# Nanobody design against curlin

The target is curlin from Maritimibacter sp.: MRQRFAKKGWVRAVLVAGALVAAVPATAGGSFGVTVTAQNGAERRAISRFLRAYSTGTAAAEVIQKGERNAAGIVQSGRDNRAVVSQQGSGHTAAVTQVGRGNRLGVFQFGKGTAVDVTQTGRQGATLVFLGGW

The starting nanobody, numbered sequentially along its chain: DVQLVESGGGLVQPGGSLRLSCAASESIFDLNSMAWYRQGPGEQRELVAVILPLNIKVYADSVKGRFTISRDNAKNMVYLLMSNLRPEDTAVYYCNRDEDEPWGQGTQVTVSS

Here is the predicted structure of the unmutated complex.
Amino acid sequence: MRQRFAKKGWVRAVLVAGALVAAVPATAGGSFGVTVTAQNGAERRAISRFLRAYSTGTAAAEVIQKGERNAAGIVQSGRDNRAVVSQQGSGHTAAVTQVGRGNRLGVFQFGKGTAVDVTQTGRQGATLVFLGGW
Amino acid sequence: DVQLVESGGGLVQPGGSLRLSCAASESIFDLNSMAWYRQGPGEQRELVAVILPLNIKVYADSVKGRFTISRDNAKNMVYLLMSNLRPEDTAVYYCNRDEDEPWGQGTQVTVSS
Repeated sequence: MRQRFAKKGWVRAVLVAGALVAAVPATAGGSFGVTVTAQNGAERRAISRFLRAYSTGTAAAEVIQKGERNAAGIVQSGRDNRAVVSQQGSGHTAAVTQVGRGNRLGVFQFGKGTAVDVTQTGRQGATLVFLGGW
Repeated sequence: DVQLVESGGGLVQPGGSLRLSCAASESIFDLNSMAWYRQGPGEQRELVAVILPLNIKVYADSVKGRFTISRDNAKNMVYLLMSNLRPEDTAVYYCNRDEDEPWGQGTQVTVSS
């Protein structure tokens, strides 16, 4: 399921829920996490290009879900922030908060049972977060 | 409905090399992650390596400097080049993508004299 919400203003909230959030991940698995943050303008442009390629539009907040029991929320305060949350698999939760202006954030969840709460503050920042679970 | 088939395992002496292959039934690699896992006898499945978008590669500490993950999107293939193999690398190796899909049969790697 793919849902997009384009909102501009001081505060935005986007909530997309697939199923009950209370699902418990399997105890026999593991997880990984990688955060990539731009350290200069070239890296910021690379992250921005990647997010545009992944997204098919210009929405300020986009949630892409494939699978079951995935839930995501995006709250944006300030102007010209953009966030993409992609949840592939099952049982993922994401809470994203952006405060400031011109920030870019991508959260990508794979497998099953990952959870993340990301707050990005500042100006012209760009960050990708990858989480995998099994 | 994507199917992933592992191959390339075998018996190898310590210090040897093997290249594992993971064939996918359809092309969805460009914007997805692909990963190799392994499960030793009586052990839990553990992450070995993952290749993320933007060609970002992540390795378990136990294999850094010895294993290399790569992919060929045109051929729908992911590879794990294993060098300087050790007895503790003995396990069934599995590939998986970024969805909650059933595990395949895997490919056995045995490192023994």

All structures and binding effects here are computed predictions, and none is measured.

## Round 1

The binder changes S to V at position 33 (CDR1) and V to Q at position 50 (CDR2), where it touches target F110 and F32, respectively. The variant is predicted to bind less strongly than the starting design, which remains the parent, the best design so far. No reliable pose emerges, though polar glutamine may suit the F32 ring poorly.

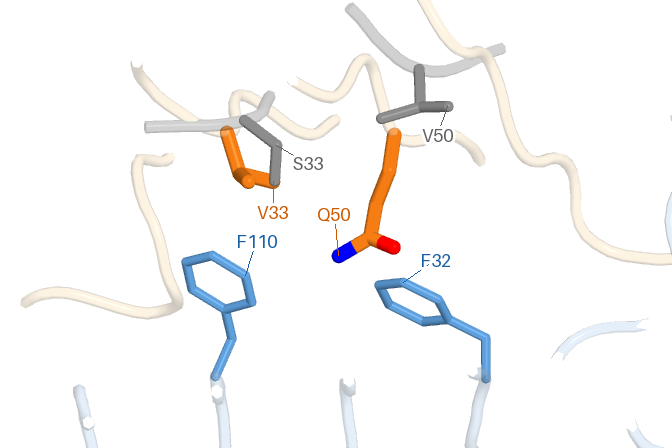
S to V at position 33 and V to Q at position 50, with old side chains gray, new ones orange, and target F32 and F110 blue. Only one of the repeated predictions is pictured each time, with dashes for its possible hydrogen bonds; only those that persist from model to model count as bonds in the text.

## Round 2

P to L at position 53 replaces a CDR2 proline resting on target F50 and F130. Predicted binding worsens. The variant's placement is uncertain; proline's compact ring may help shape this loop.

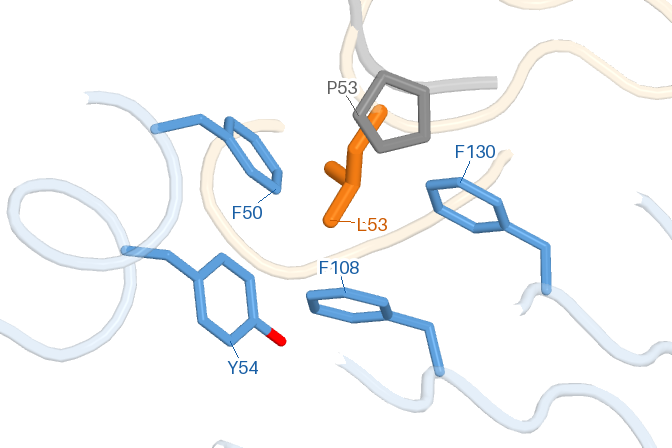
P to L at position 53, with target F50, Y54, F108 and F130.

## Round 3

CDR2 takes L to V at position 52 and V to Y at position 58. Binder L52 contacts target F32, V34 and F130, while binder V58 grazes V34. The modelled interaction loses strength against the parent. Without a dependable pose, neither mutation can be singled out.

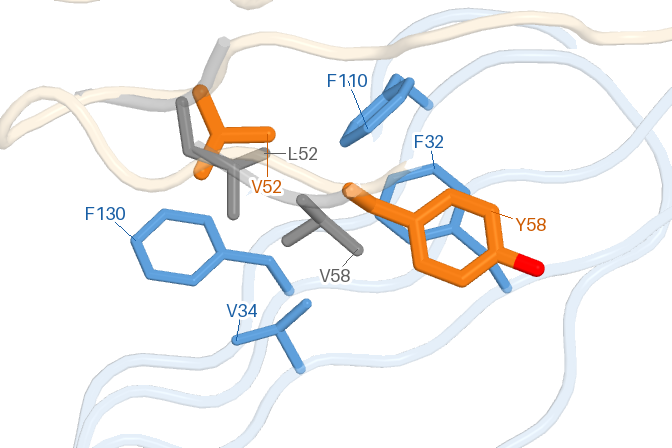
L to V at position 52 and V to Y at position 58, with target F32, V34 and F130.

## Round 4

D to S at position 98 replaces a CDR3 aspartate that meets target Q88 and F110 and shares a backbone hydrogen bond with G111. The binder is now expected to bind more strongly and becomes the parent. Its S98 has no lasting contact, and its D100 stops packing against target K112. These losses do not explain the gain; shedding bulk or charge may help.

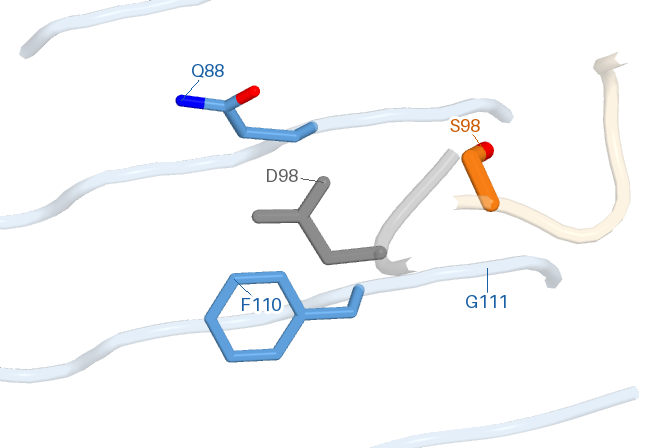
D to S at position 98, with target Q88, F110 and G111.

## Round 5

L to N at position 52 accompanies L to I at position 54. The first leucine lies against target F32, V34 and F130; the second brushes F50 and L128. Predicted target engagement is greatly reduced. No trustworthy pose results, but polar asparagine is plausibly a poor partner for this hydrophobic patch.

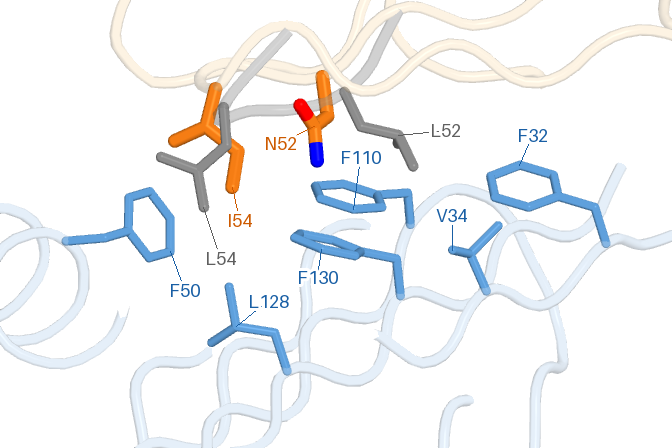
L to N at position 52 and L to I at position 54, overlaid on the parent's pose, with target F32, V34, F50 and F130.

## Round 6

S to G at position 98 removes a side chain with no stable target contact. Predicted affinity is higher, and this variant becomes the parent. The backbone hydrogen bond to target G111 returns. Aspartate also makes that bond, so glycine's advantage probably involves its small size or flexibility.

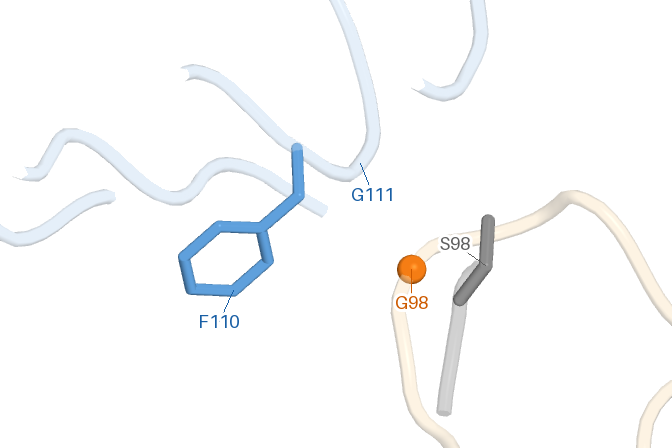
S to G at position 98, with target F110 and G111.

## Round 7

L to S at position 31 replaces a CDR1 leucine lying against target F50, A53 and Y54. The variant is predicted to bind less strongly than the parent. Serine only skims Y54, so lost hydrophobic contact is the likely cost.

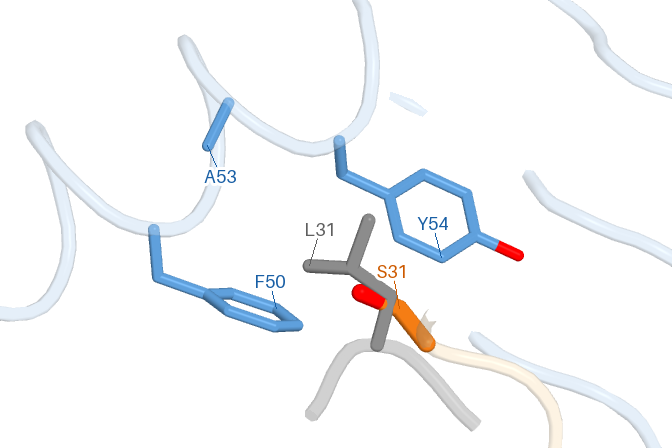
L to S at position 31, with target F50, A53 and Y54.

## Round 8

L to V at position 52 comes with E to D at position 101 in CDR3. The leucine contacts target F32, V34, F110 and F130; the glutamate has no steady partner. Computed binding worsens sharply. The pose is too uncertain to show why.

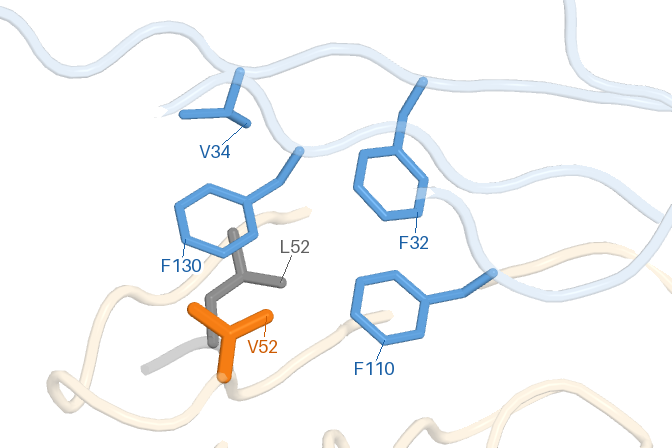
L to V at position 52, with target F32, V34, F110 and F130.

## Round 9

P to I at position 53 replaces the proline against target F50 and F130. The modelled interaction loses considerable strength. Isoleucine keeps both contacts, and binder A35 and V58 gain others. However, binder L31 leaves target F50 and A53, and binder L52 leaves target V34, suggesting that the branched side chain disturbs neighbouring packing.

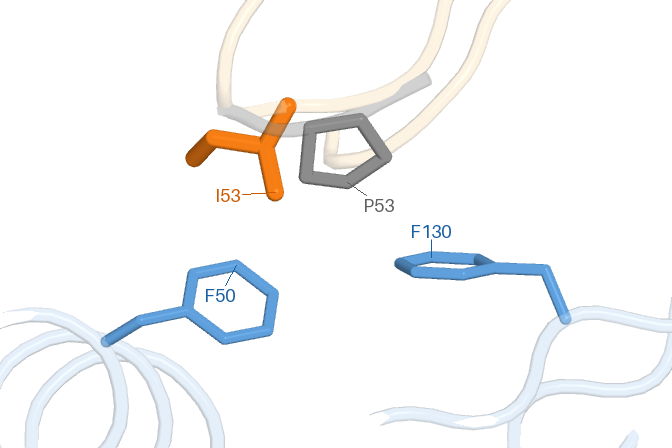
P to I at position 53, with target F50 and F130.

## Round 10

N to S at position 32 (CDR1) and D to E at position 100 (CDR3) change two residues without stable target contacts. Following these mutations, the binder is expected to bind more weakly. Its E100 touches and hydrogen-bonds to target Q88, its R97 also bonds to Q88, and its E99 reaches target W134. The added contacts do not explain the decline.

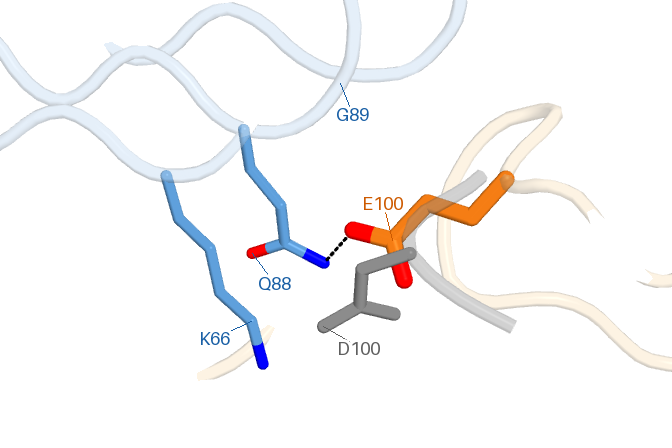
D to E at position 100, with target K66, Q88 and G89.

## Round 11

D to E at position 100 now comes alone, lengthening a side chain with no steady partner. Predicted target engagement is reduced. Glutamate only grazes target Q88, and the binder shifts. New contacts form, but its Y37 loses target W134 and its G98 loses the bond to target G111, possibly an unfavorable trade.

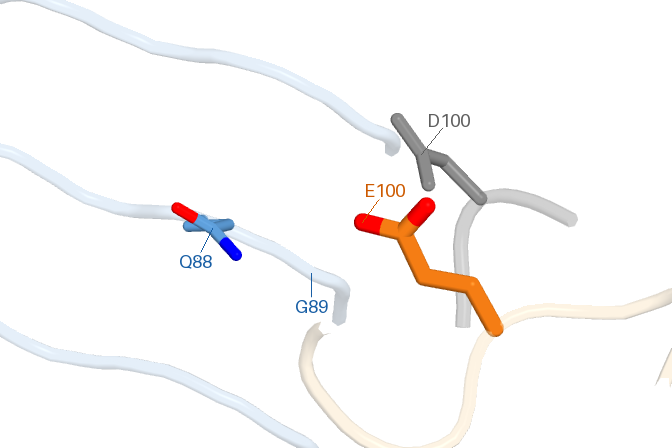
D to E at position 100, with the parent overlaid on the new pose beside target Q88 and G89.

## Round 12

L to I at position 52 and P to L at position 53 alter a pair covering target F32, V34, F50, F110 and F130. Predicted affinity is far lower. In a shifted pose, binder L53 adds target Y54 and F108, but binder I52 misses target F32 and V34, and binder L31 loses its packing. The reshaped CDR2 may displace CDR1.

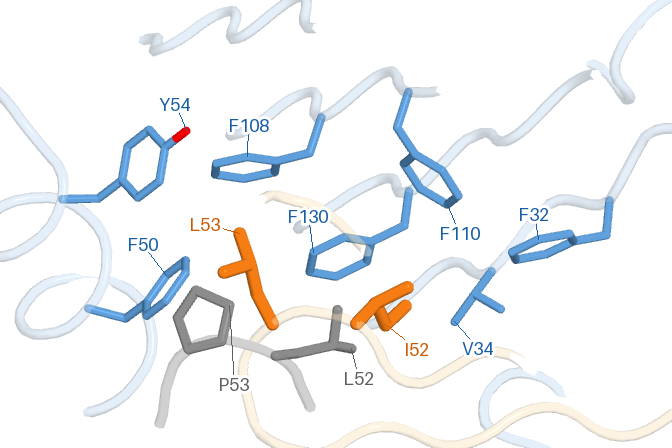
L to I at position 52 and P to L at position 53, with target F32, V34, F50, F110 and F130.

## Round 13

G to Y at position 98 adds a ring where the binder's backbone bonds to target G111. The variant is predicted to bind less strongly than the parent. The pose moves and binder E99 reaches target W134, but the bond disappears and tyrosine finds no stable partner. The ring is probably too bulky here.

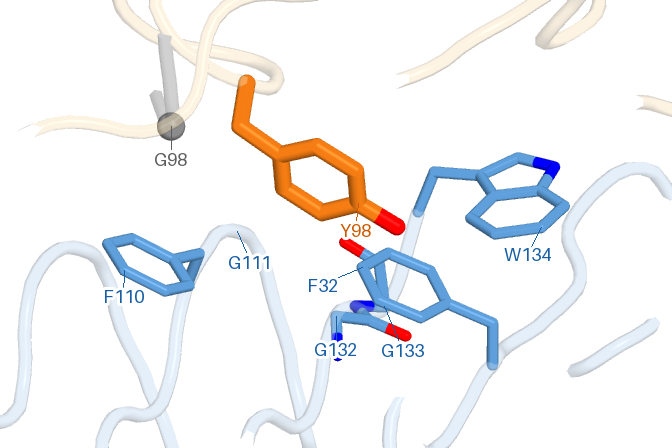
G to Y at position 98, with target F110, G111, G133 and W134.

## Round 14

P to I at position 53 joins G to D at position 98. The proline touches target F50 and F130, and the glycine bonds to target G111. Computed binding worsens greatly. There is no reliable pose, but each incoming residue has already fared worse than the one it replaces.

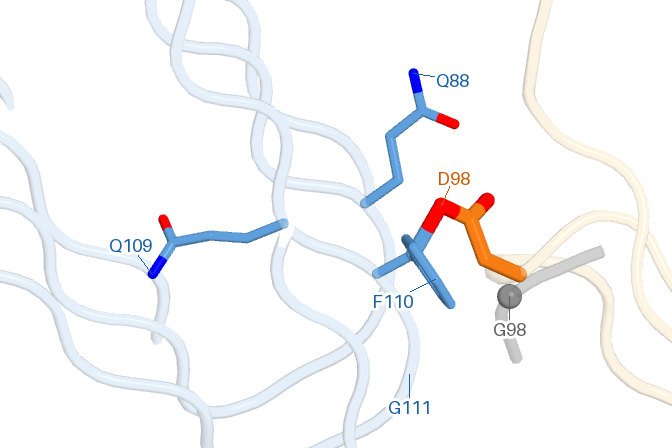
G to D at position 98, with target Q88, Q109, F110 and G111.

## Round 15

L to T at position 52 replaces the leucine against target F32, V34, F110 and F130. The modelled interaction loses much of its strength. Threonine retains only F130, and despite gains elsewhere, binder framework residues Y37 and L47 lose target W134 and F32, respectively. A hydroxyl probably fits this nonpolar patch poorly.

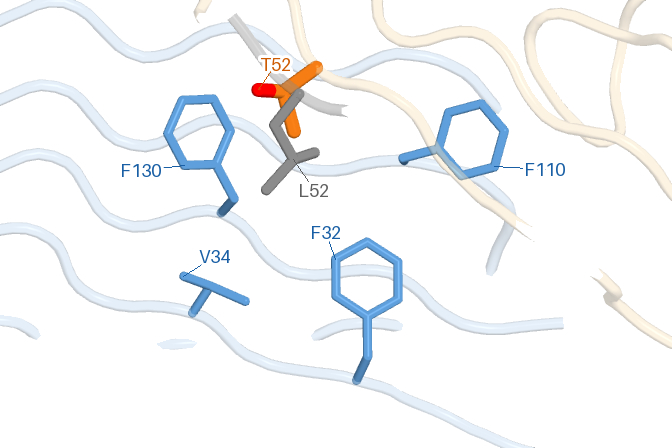
L to T at position 52, with target F32, V34, F110 and F130.

## Round 16

S to T at position 33 adds a methyl group to a residue touching target F110. The binder is then expected to bind more weakly. Threonine keeps that contact while binder L52 loses it, which suggests crowding around the ring.

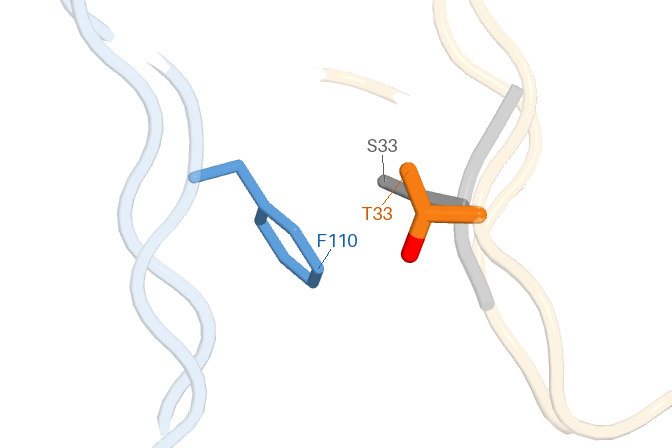
S to T at position 33, with target F110.

## Round 17

L to V at position 52 comes with E to G at position 99 in CDR3. The leucine contacts target F32, V34, F110 and F130; the glutamate just brushes target G89. Predicted target engagement is greatly improved, making this the parent.

The binder settles differently. Its V52 keeps target V34 and F130, while its G99 lightly touches target G111, G133 and W134. Binder N32, L54 and I56 gain target F110, I47 and V36, respectively. Binder G98 switches its backbone bond from target G111 to G133, and binder R97 no longer sits near the like-charged target K66. Valine loses in its other pairings, so a more flexible, less acidic CDR3 may permit a pose that suits it, though neither mutation is tested alone.

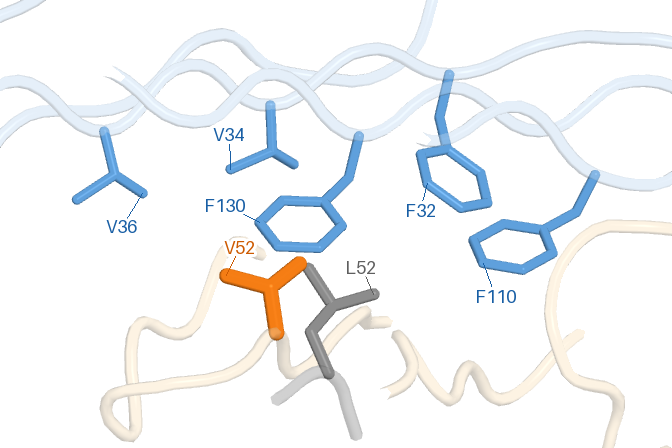
L to V at position 52, with target F32, V34, V36, F110 and F130.

## Round 18

G to D at position 98 and G to T at position 99 replace two glycines, the first bonded to target G133 and the second skimming G111, G133 and W134. Predicted affinity is far lower. The pose shifts: aspartate meets target F110 without the G133 bond, and threonine grazes F110 and G111. Binder N32 and R97 lose F110. The added side chains likely keep CDR3 from lying along the target's backbone.

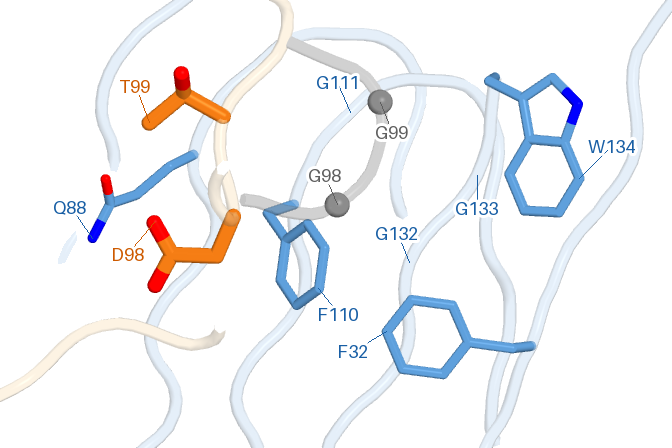
G to D at position 98 and G to T at position 99, with target F110, G111, G133 and W134.

## What the predictions favor

The best design comes from round 17 and is predicted to bind far more strongly than the start. It carries L to V at position 52, D to G at position 98 and E to G at position 99.

Its sequence: DVQLVESGGGLVQPGGSLRLSCAASESIFDLNSMAWYRQGPGEQRELVAVIVPLNIKVYADSVKGRFTISRDNAKNMVYLLMSNLRPEDTAVYYCNRGGDEPWGQGTQVTVSS

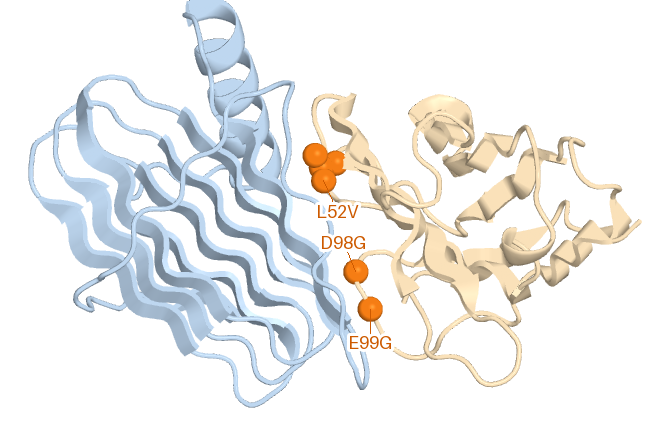
The final complex, with the target pale blue, the binder pale orange and side chains that differ from the start as orange spheres.

The predictions favor a hydrophobic CDR2 against the target's aromatic-rich surface. In the confidently modelled final interface, binder V50, V52 and P53 cover target F32, V34, F50 and F130, while binder L54, I56 and V58 extend the patch. Binder framework residues Y37, L47 and W103 gather around target W134.

In CDR3, the models prefer glycine at position 98, bonded to the target's backbone, and glycine at 99 when paired with valine at 52. Nearby, binder R97 rests on target F110, binder D100 bonds to target G111, and binder E101 forms a salt bridge with target K112.

The predictions disfavor polar residues at binder position 52, replacing P53, bulk at 98, and enlarging S33 or D100. In the earlier pose, they also prefer leucine to serine at 31. Added contacts alone are a poor guide, because several variants gain them and still lose predicted affinity.